User: How can a nanobody grip a site that mixes greasy side chains with polar groups and exposed backbone, all of which must give up water on binding? The target is anthranilate synthase component II from Porphyromonas.

Target: MREVLFIDNHDSFVYNIVELWRRYVEHSLRVCSIDEAERQDLSAVAGVLLSPGPGLPSELPSLMRLIDRCVRSPEPVPLLGICLGHQAIAEYCGGRLLHLSLPSHGMASSLDILCHRAALQGVPEGSVVGRYHSWVVDHEHLPNCLEPLAMSSEDGSLMALRHRDLPMWGLQFHPESIITHRGERYLKNWADTLMY

Starting nanobody: QVQLVESGGGLVQAGDSLRLSCAASGLFSSSVSLGWFRQAPGREREFVASITSNGIANYGTDSVKGRFAISRDNAKNTMYLQMNSLKPEDTAVYYCAADGAPSPYYLIVYWGQGTQVTVSS

Co-folded model of the target and the binder:
């Protein structure tokens, strides 16, 4: 049985994402470091979940190499990126990040849903999500290969995206936050696309 | 060290009001969101209400909107849930929760021990 790899570069904490996944998502998940992932045979995994984390994607070349390996595999490996991981996917595809003038820490956004597909399948308009970030993907210069799925009603920040052709999804918000109502459904929507 | 302690639960009659309190310690060195969840026997834990670091409240199901009100007093490090027009369906253990960010990399959710609310018909 092929597992989902949850990429965690810092293993000193128990992530609520992992607990949320294991509680509500039936697909097997294994936590591993980026170094372990570089040694992993990607044809043997169902998908790769990119965690939140420090800094900017340009500061983590190993993360960018892992994304490249997933994309270049004979069958592209499904990717879901959360916060930092979402930003890494966007930058890999040619997008760029903007620094927020007012950091979003412990804040909520209501989703303005542009497309009820991918991570947003079955998600009601105005669903509330929790935000913990200082950077956002520049949606005004989003590469054509990326489709915006949802925006913040409050500040217009890009909250979710997918690649139009490749199995790559991103969420700027934290599904595991207490602010994010029914946060498990975003993870389930991705997991339902994976093969065993 | 983060600690969340709920109080104010009890046994009441349908139509009564209760006010739950959550005393938080160790949280106010950072901006955090707070919330209330509940779990009835044999059911999944469900979201009741949350309040952002700047005081914006959000509510769960339609059945709680208009009856429950969440608030916070940052000077006292305390969050409240005012529950009005209580129904037997509101019977549950109520948990205080907080999004914690002990570092810029990780989001950890902290939970209280819970306080029982029982509403007789």
């Amino acid at each position: 049985m092929r597992e989902v790899l949850f990429i965690d570069n810092h293993d000193s904490f128990v992530y609520n994402i992992v607990e949320l996944w294991r509680r509500y998502v039936e697909h097997s998940l294994r936590v591993c470091s980026i170094d372990e992932a570089e040694r992993q045979d990607l044809s043997a995994v169902a998908g790769v979940l990119l965690s939140p984390g420090p800094g900017l994607p340009s500061e983590l070349p190993s993360l960018m190499r892992l994304i490249d390996r997933c994309v270049r595999s004979p069958e592209p490996v499904p990717l879901l990126g959360i916060c930092l991981g979402h930003q890494a996917i966007a930058e890999y595809c040619g997008g760029r990040l903007l620094h927020l003038s007012l950091p979003s820490h412990g804040m909520a956004s209501s989703l303005d849903i542009l497309c009820h597909r991918a991570a947003l399948q079955g998600v009601p308009e105005g669903s509330v999500v929790g935000r913990y970030h200082s950077w956002v993907v520049d949606h005004e210069h989003l590469p054509n290969c990326l489709e915006p799925l949802a925006m913040s009603s409050e500040d217009g920040s890009l909250m979710a995206l997918r690649h139009r052709d490749l199995p790559m999804w991103g969420l700027q918000f934290h599904p595991e936050s207490i602010i994010t109502h029914r946060g498990e459904r975003y993870l389930k929507n991705w997991a339902d696309t994976l093969m065993y | 060290q983060v600690q969340l302690v709920e109080s104010g639960g009890g046994l009441v009659q349908a139509g009564d009001s209760l006010r739950l309190s959550c005393a938080a310690s160790g949280l106010f060195s950072s901006s955090v969101s707070l919330g209330w969840f509940r779990q009835a026997p044999g059911r999944e834990r469900e979201f009741v209400a949350s309040i952002t670091s700047n005081g914006i409240a959000n509510y769960g199901t339609d059945s709680v909107k208009g009856r429950f009100a969440i608030s916070r007093d940052n000077a006292k490090n305390t969050m409240y849930l005012q529950m009005n027009s209580l129904k037997p369906e509101d019977t549950a253990v109520y948990y205080c929760a907080a999004d914690g960010a002990p570092s810029p990399y990780y989001l950890i959710v902290y939970w209280g021990q819970g306080t029982q609310v029982t509403v007789s018909s």

Expert: It needs close packing and partners for buried polar groups. Initially, its CDR3 lies across target Phe13, Tyr132 and the His174 to Ile178 loop, while CDR1 and CDR2 meet target Gly106 and Met107. Numbering is sequential along each chain. All structures and binding effects here are model predictions, with no assay behind them. Each candidate is compared with the parent, the best design so far.

User: Claim: N54D in CDR2, with L107Y and I108M in CDR3, makes a better binder. Agree or disagree?

Expert: Disagree; predicted binding is far worse, with no reliable pose. In the parent, binder Leu107 nestles among target Tyr132, His174, Glu176 and Ser177, where tyrosine may be too large. The other mutations alter contacts with target Met107 and Phe13, so blame is uncertain.

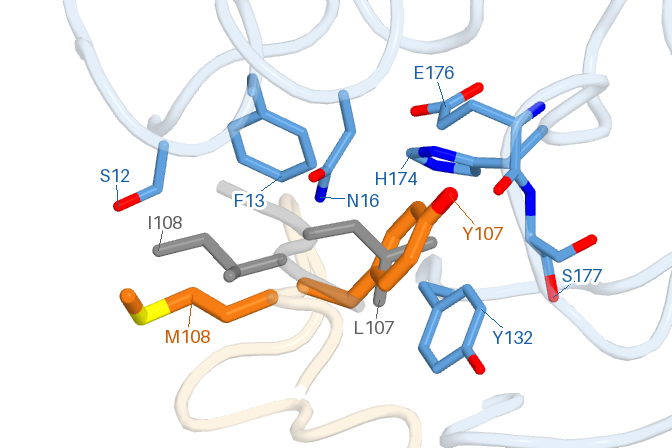
L107Y and I108M near target Phe13, Tyr132 and His174, with old side chains gray, new ones orange and target residues blue. Throughout, dashed lines are the polar contacts of just the one model drawn; the text counts only contacts that most of the models share.

User: If G35S in CDR1, S53K in CDR2 and Y106D in CDR3 were the only differences, would binding remain the same?

Expert: No, it is predicted to fall sharply, and no dependable pose emerges. Binder Tyr106 rests against target His10, Phe13 and Tyr15 and hydrogen-bonds to the His10 backbone. Aspartate would replace that broad ring with a small charge, one plausible cause.

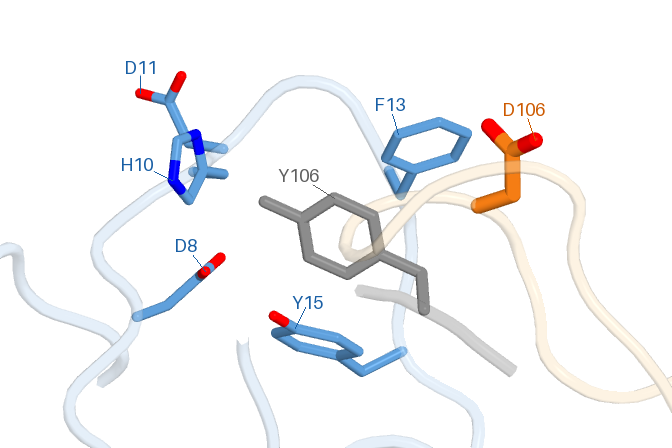
Y106D, laid onto the parent's pose, near target His10, Phe13 and Tyr15.

User: Will N58S in CDR2, with L107I and V109I in CDR3, let the binder engage more strongly?

Expert: Yes, more strongly in the prediction, making this the parent. Binder Ile107 keeps leucine's neighbours, Ile109 still meets target Asn16 and Ile178, and Ser58 only grazes target Val128. Binder Tyr106 gains a hydrogen bond to the target Pro52 backbone, while binder Ser53 loses one to target Gly106. The isoleucines may fit more snugly, but no mutation is isolated.

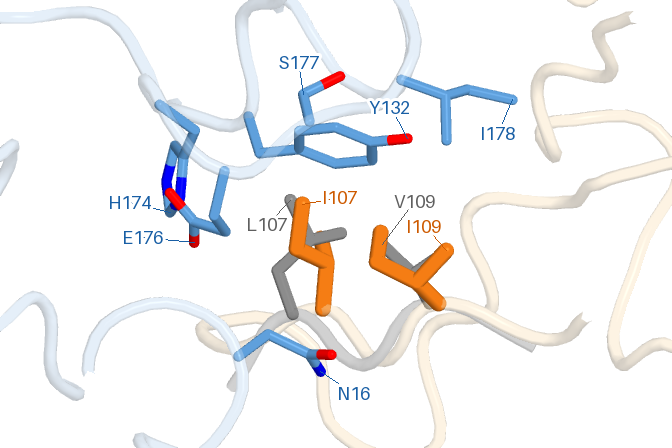
L107I and V109I near target Asn16, Tyr132 and Ile178.

User: Estimate whether N54S in CDR2, with A98I and I107R in CDR3, improves, impairs or maintains binding.

Expert: It likely impairs it greatly; the model settles on no pose. Binder Asn54 and Ala98 have only faint contacts to lose. Arginine at binder position 107 may be too long and too costly to bury beside target Tyr132, even with Glu176 nearby.

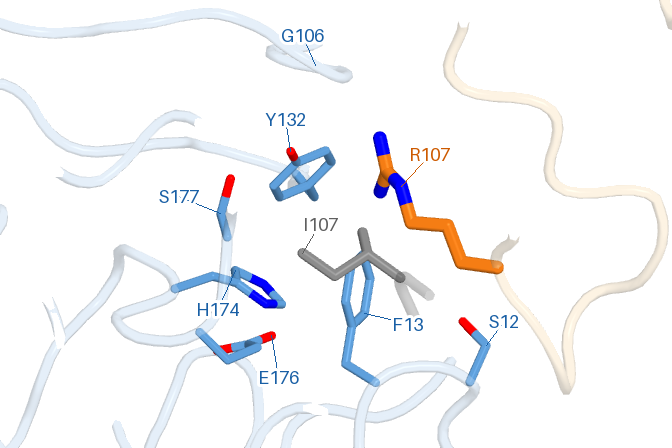
I107R near target Tyr132, His174 and Glu176.

User: Are S33G in CDR1, plus D99S and I108R in CDR3, favourable or unfavourable?

Expert: Very unfavourable by prediction, leaving no credible pose. Binder Asp99 hydrogen-bonds to target Tyr132, Ser177 and the Ile178 backbone, a network serine probably cannot span. Glycine also removes the binder side chain touching target Ile179, and arginine brings charge toward target Phe13.

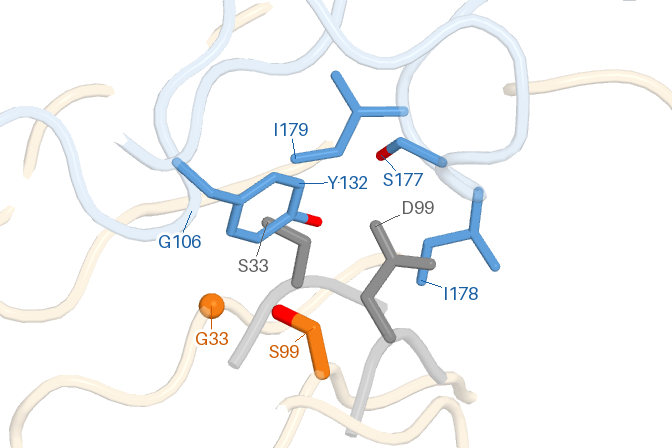
D99S and S33G near target Gly106, Tyr132, Ser177 and Ile178.

User: If S103P, P104S and I107S went into CDR3, would the complex be more or less stable?

Expert: Much less stable, the model predicts, and its arrangement is uncertain. Serine at binder position 107 probably underfills the space by target Tyr132 and His174. The other two positions hardly meet the target, but moving a proline could reshape the loop.

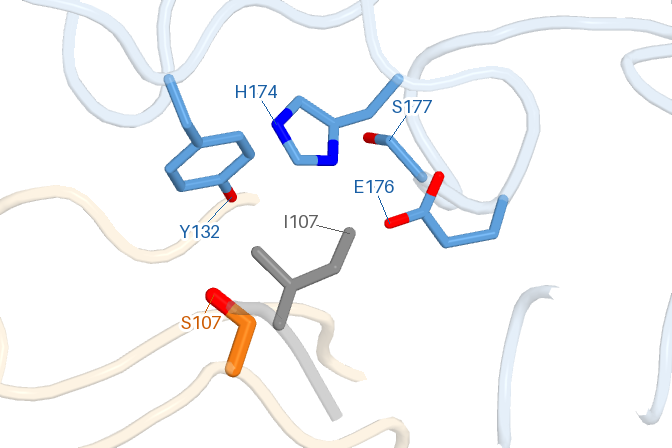
I107S, laid onto the parent's pose, near target Tyr132, His174 and Ser177.

User: Claim: D99E, Y105G and I108S in CDR3 make a better binder. Agree or disagree?

Expert: Agree, it is predicted to bind better and becomes the parent. Binder Glu99 preserves aspartate's hydrogen bonds. Gly105 gives up tyrosine's packing against target Gly53 and Pro54, and Ser108 leaves target Phe13. Lost contacts do not explain a gain; perhaps the smaller residues let the loop settle around the longer acid.

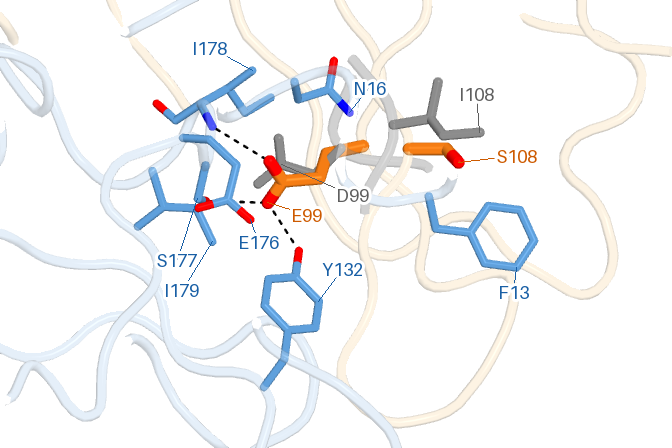
D99E and I108S near target Phe13, Asn16, Tyr132 and Ser177.

User: With S58N in CDR2, and P102R and G105S in CDR3, would binding remain the same?

Expert: No, a large decrease is expected. Binder Ser105 adds hydrogen bonds to target Gly53 and His174, and Asn58 presses on target Val128, but Arg102 mostly loses proline's contact with target Phe13. Losing proline's rigidity and glycine's freedom may outweigh the additions.

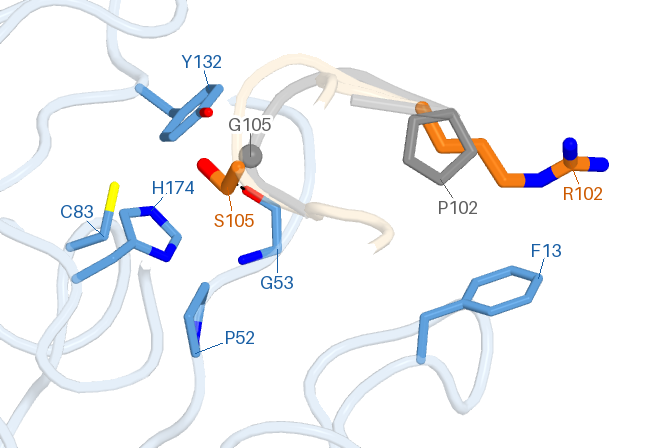
G105S and P102R near target Phe13, Gly53 and His174.

User: Will V32N in CDR1, with E99D and I107L in CDR3, give stronger engagement?

Expert: No, the modelled engagement is weaker. Binder Asp99 keeps its hydrogen bonds to target Ser177 and Ile178 but misses the one to Tyr132. Aspartate makes that bond in the starting design, so reach may matter only in this altered loop. Binder Leu107 adds contact with target His174, and position 32 stays off the interface.

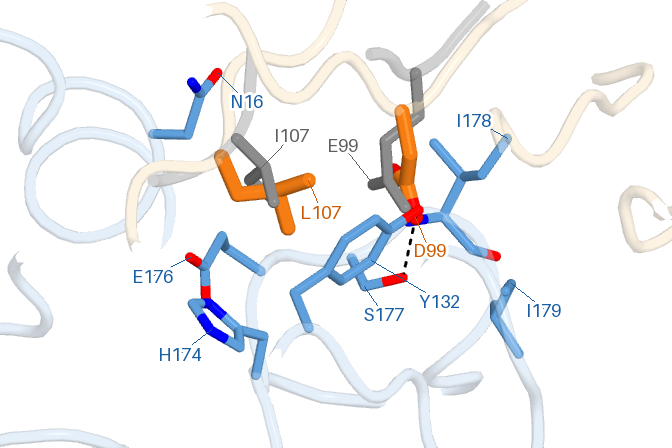
E99D and I107L near target Tyr132, His174 and Ser177.

User: What is your estimate for S33R in CDR1, with S103Y and I107L in CDR3?

Expert: They likely impair binding severely, with no trustworthy pose. Binder Ser33 sits against target Ile179, where arginine may not fit, and tyrosine adds bulk at a position lacking steady contact. Leu107 permits a pose in other designs, so it seems an unlikely sole cause.

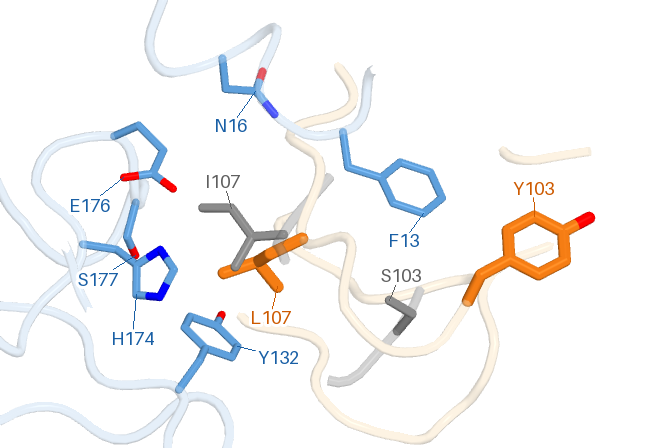
I107L and S103Y, laid onto the parent's pose, near target Phe13, Tyr132 and His174.

User: State whether S58R in CDR2, with P104I and Y106F in CDR3, is favourable or unfavourable.

Expert: Strongly unfavourable, as computed. Binder Phe106, lacking the hydroxyl, keeps target Phe13, Gly53 and Pro54 but trades Asp11 and Pro52 for His10. Arg58 adds packing on target Ala108 and Val128, while Ile104 touches as lightly as proline. These contacts do not explain so large a drop.

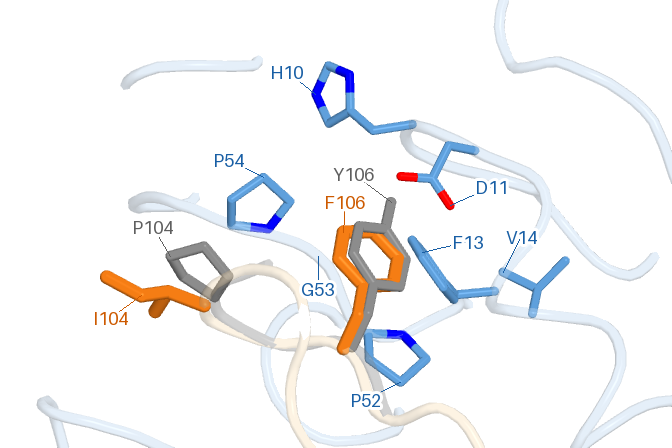
Y106F and P104I near target Phe13, Gly53 and Pro54.

User: With L34G in CDR1 and I56T in CDR2, would the complex be more or less stable?

Expert: More stable by prediction, so both are carried forward. Binder position 34 brushes target Ile178 before and after, Thr56 now grazes target Ala108, and binder Thr52 gains packing on target Met107. The benefit may be indirect, through repositioning of these loops.

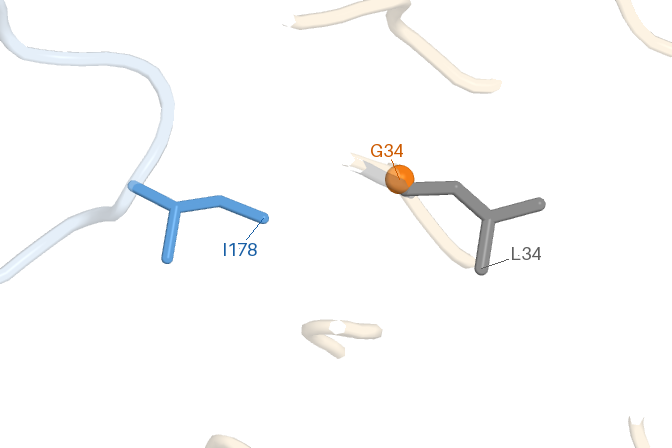
L34G near target Ile178.

User: Claim: N54D in CDR2 and P104S in CDR3 make a better binder. Agree or disagree?

Expert: Disagree; it is predicted to bind worse. Binder Asp54 still lies against target Met107, but Ser104 loosens proline's hold on target Pro54. Binder Tyr106 leaves target Phe13 for His10 and a hydrogen bond to Asp8. A slacker loop or a charge beside methionine could be responsible.

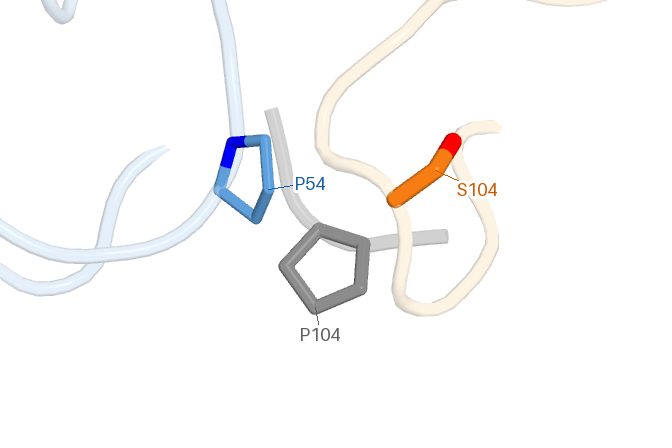
P104S near target Pro54.

User: If S33A in CDR1 and A101L in CDR3 were the only differences, would binding remain the same?

Expert: No, it is expected to decrease. Binder Ala33 adds packing on target Ile178 but loses serine's hydrogen bond to the target Gly106 backbone, possibly a poor trade. Leu101 meets target Tyr132 as alanine does, finding no new partner.

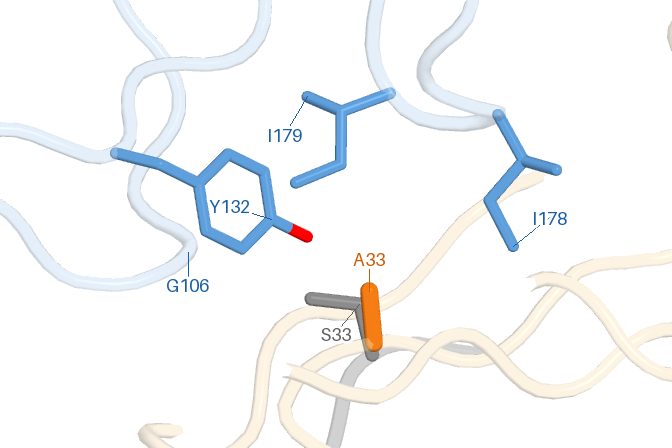
S33A near target Gly106, Ile178 and Ile179.

User: Will N54D, A101L and P104S together let the binder engage more strongly?

Expert: No, far less strongly in the model. Binder Asp54 keeps target Met107, and Ser104 again slips from target Pro54. Only A101L distinguishes this from the milder loss with N54D and P104S, suggesting that leucine crowds target Tyr132, at least in this combination.

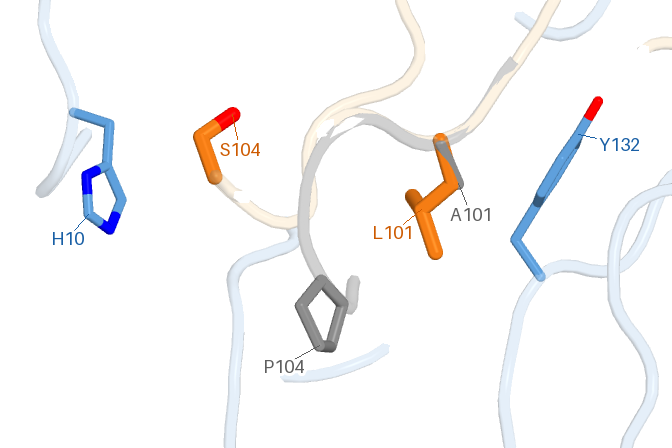
P104S and A101L near target His10 and Tyr132, with the parent laid onto the new pose.

User: Estimate the effect of G35A in CDR1, with Y106D and I107L in CDR3.

Expert: They likely impair binding. Binder Ala35 gains packing on target Ile178, but Asp106 abandons target Phe13 and the Pro52 to Pro54 stretch. Leu107 keeps target Tyr132 while shifting from His174, Glu176 and Ser177 toward Ser12 and Phe13. The loop appears displaced, perhaps for want of its aromatic ring.

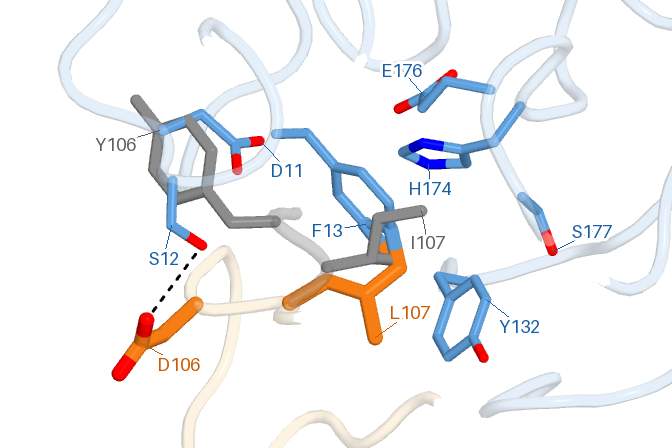
I107L and Y106D near target Ser12, Phe13 and Tyr132.

User: Which design is best overall?

Expert: The one combining L34G, I56T, N58S, D99E, Y105G, L107I, I108S and V109I. It is predicted to bind far better than the start, with a confidently modelled interface.

Final nanobody: QVQLVESGGGLVQAGDSLRLSCAASGLFSSSVSGGWFRQAPGREREFVASITSNGTASYGTDSVKGRFAISRDNAKNTMYLQMNSLKPEDTAVYYCAAEGAPSPGYISIYWGQGTQVTVSS

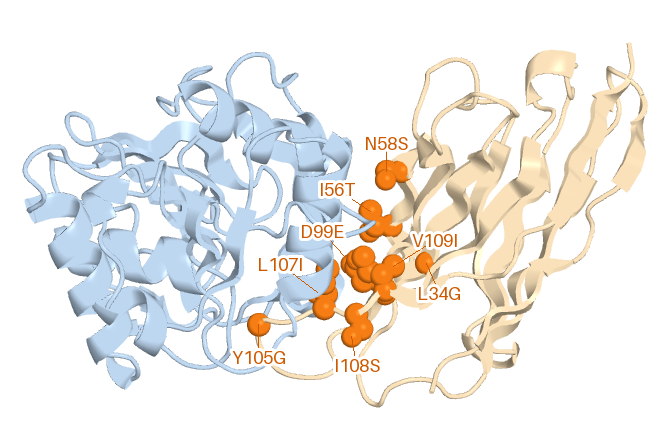
The final complex, with the target pale blue, the binder pale orange and side chains differing from the start as orange spheres.

User: What does this target want from a binder?

Expert: The predictions favour an acid at binder position 99, glutamate in this loop, to hydrogen-bond with target Tyr132, Ser177 and the Ile178 backbone. They favour binder Ile107 beside target Tyr132 and His174, and binder Tyr106 across target Phe13 and Pro52 to Pro54. Binder Ser33 supplies a hydrogen bond to target Gly106, while binder Phe37, Ala97 and Ile109 cover target Ile178.

They also favour keeping binder positions 101, 105 and 108 small and retaining the prolines at 102 and 104. Designs with bulky, charged or tiny residues at binder position 107, aspartate at 106 or arginine at 33 fare poorly, though these mutations always come alongside others.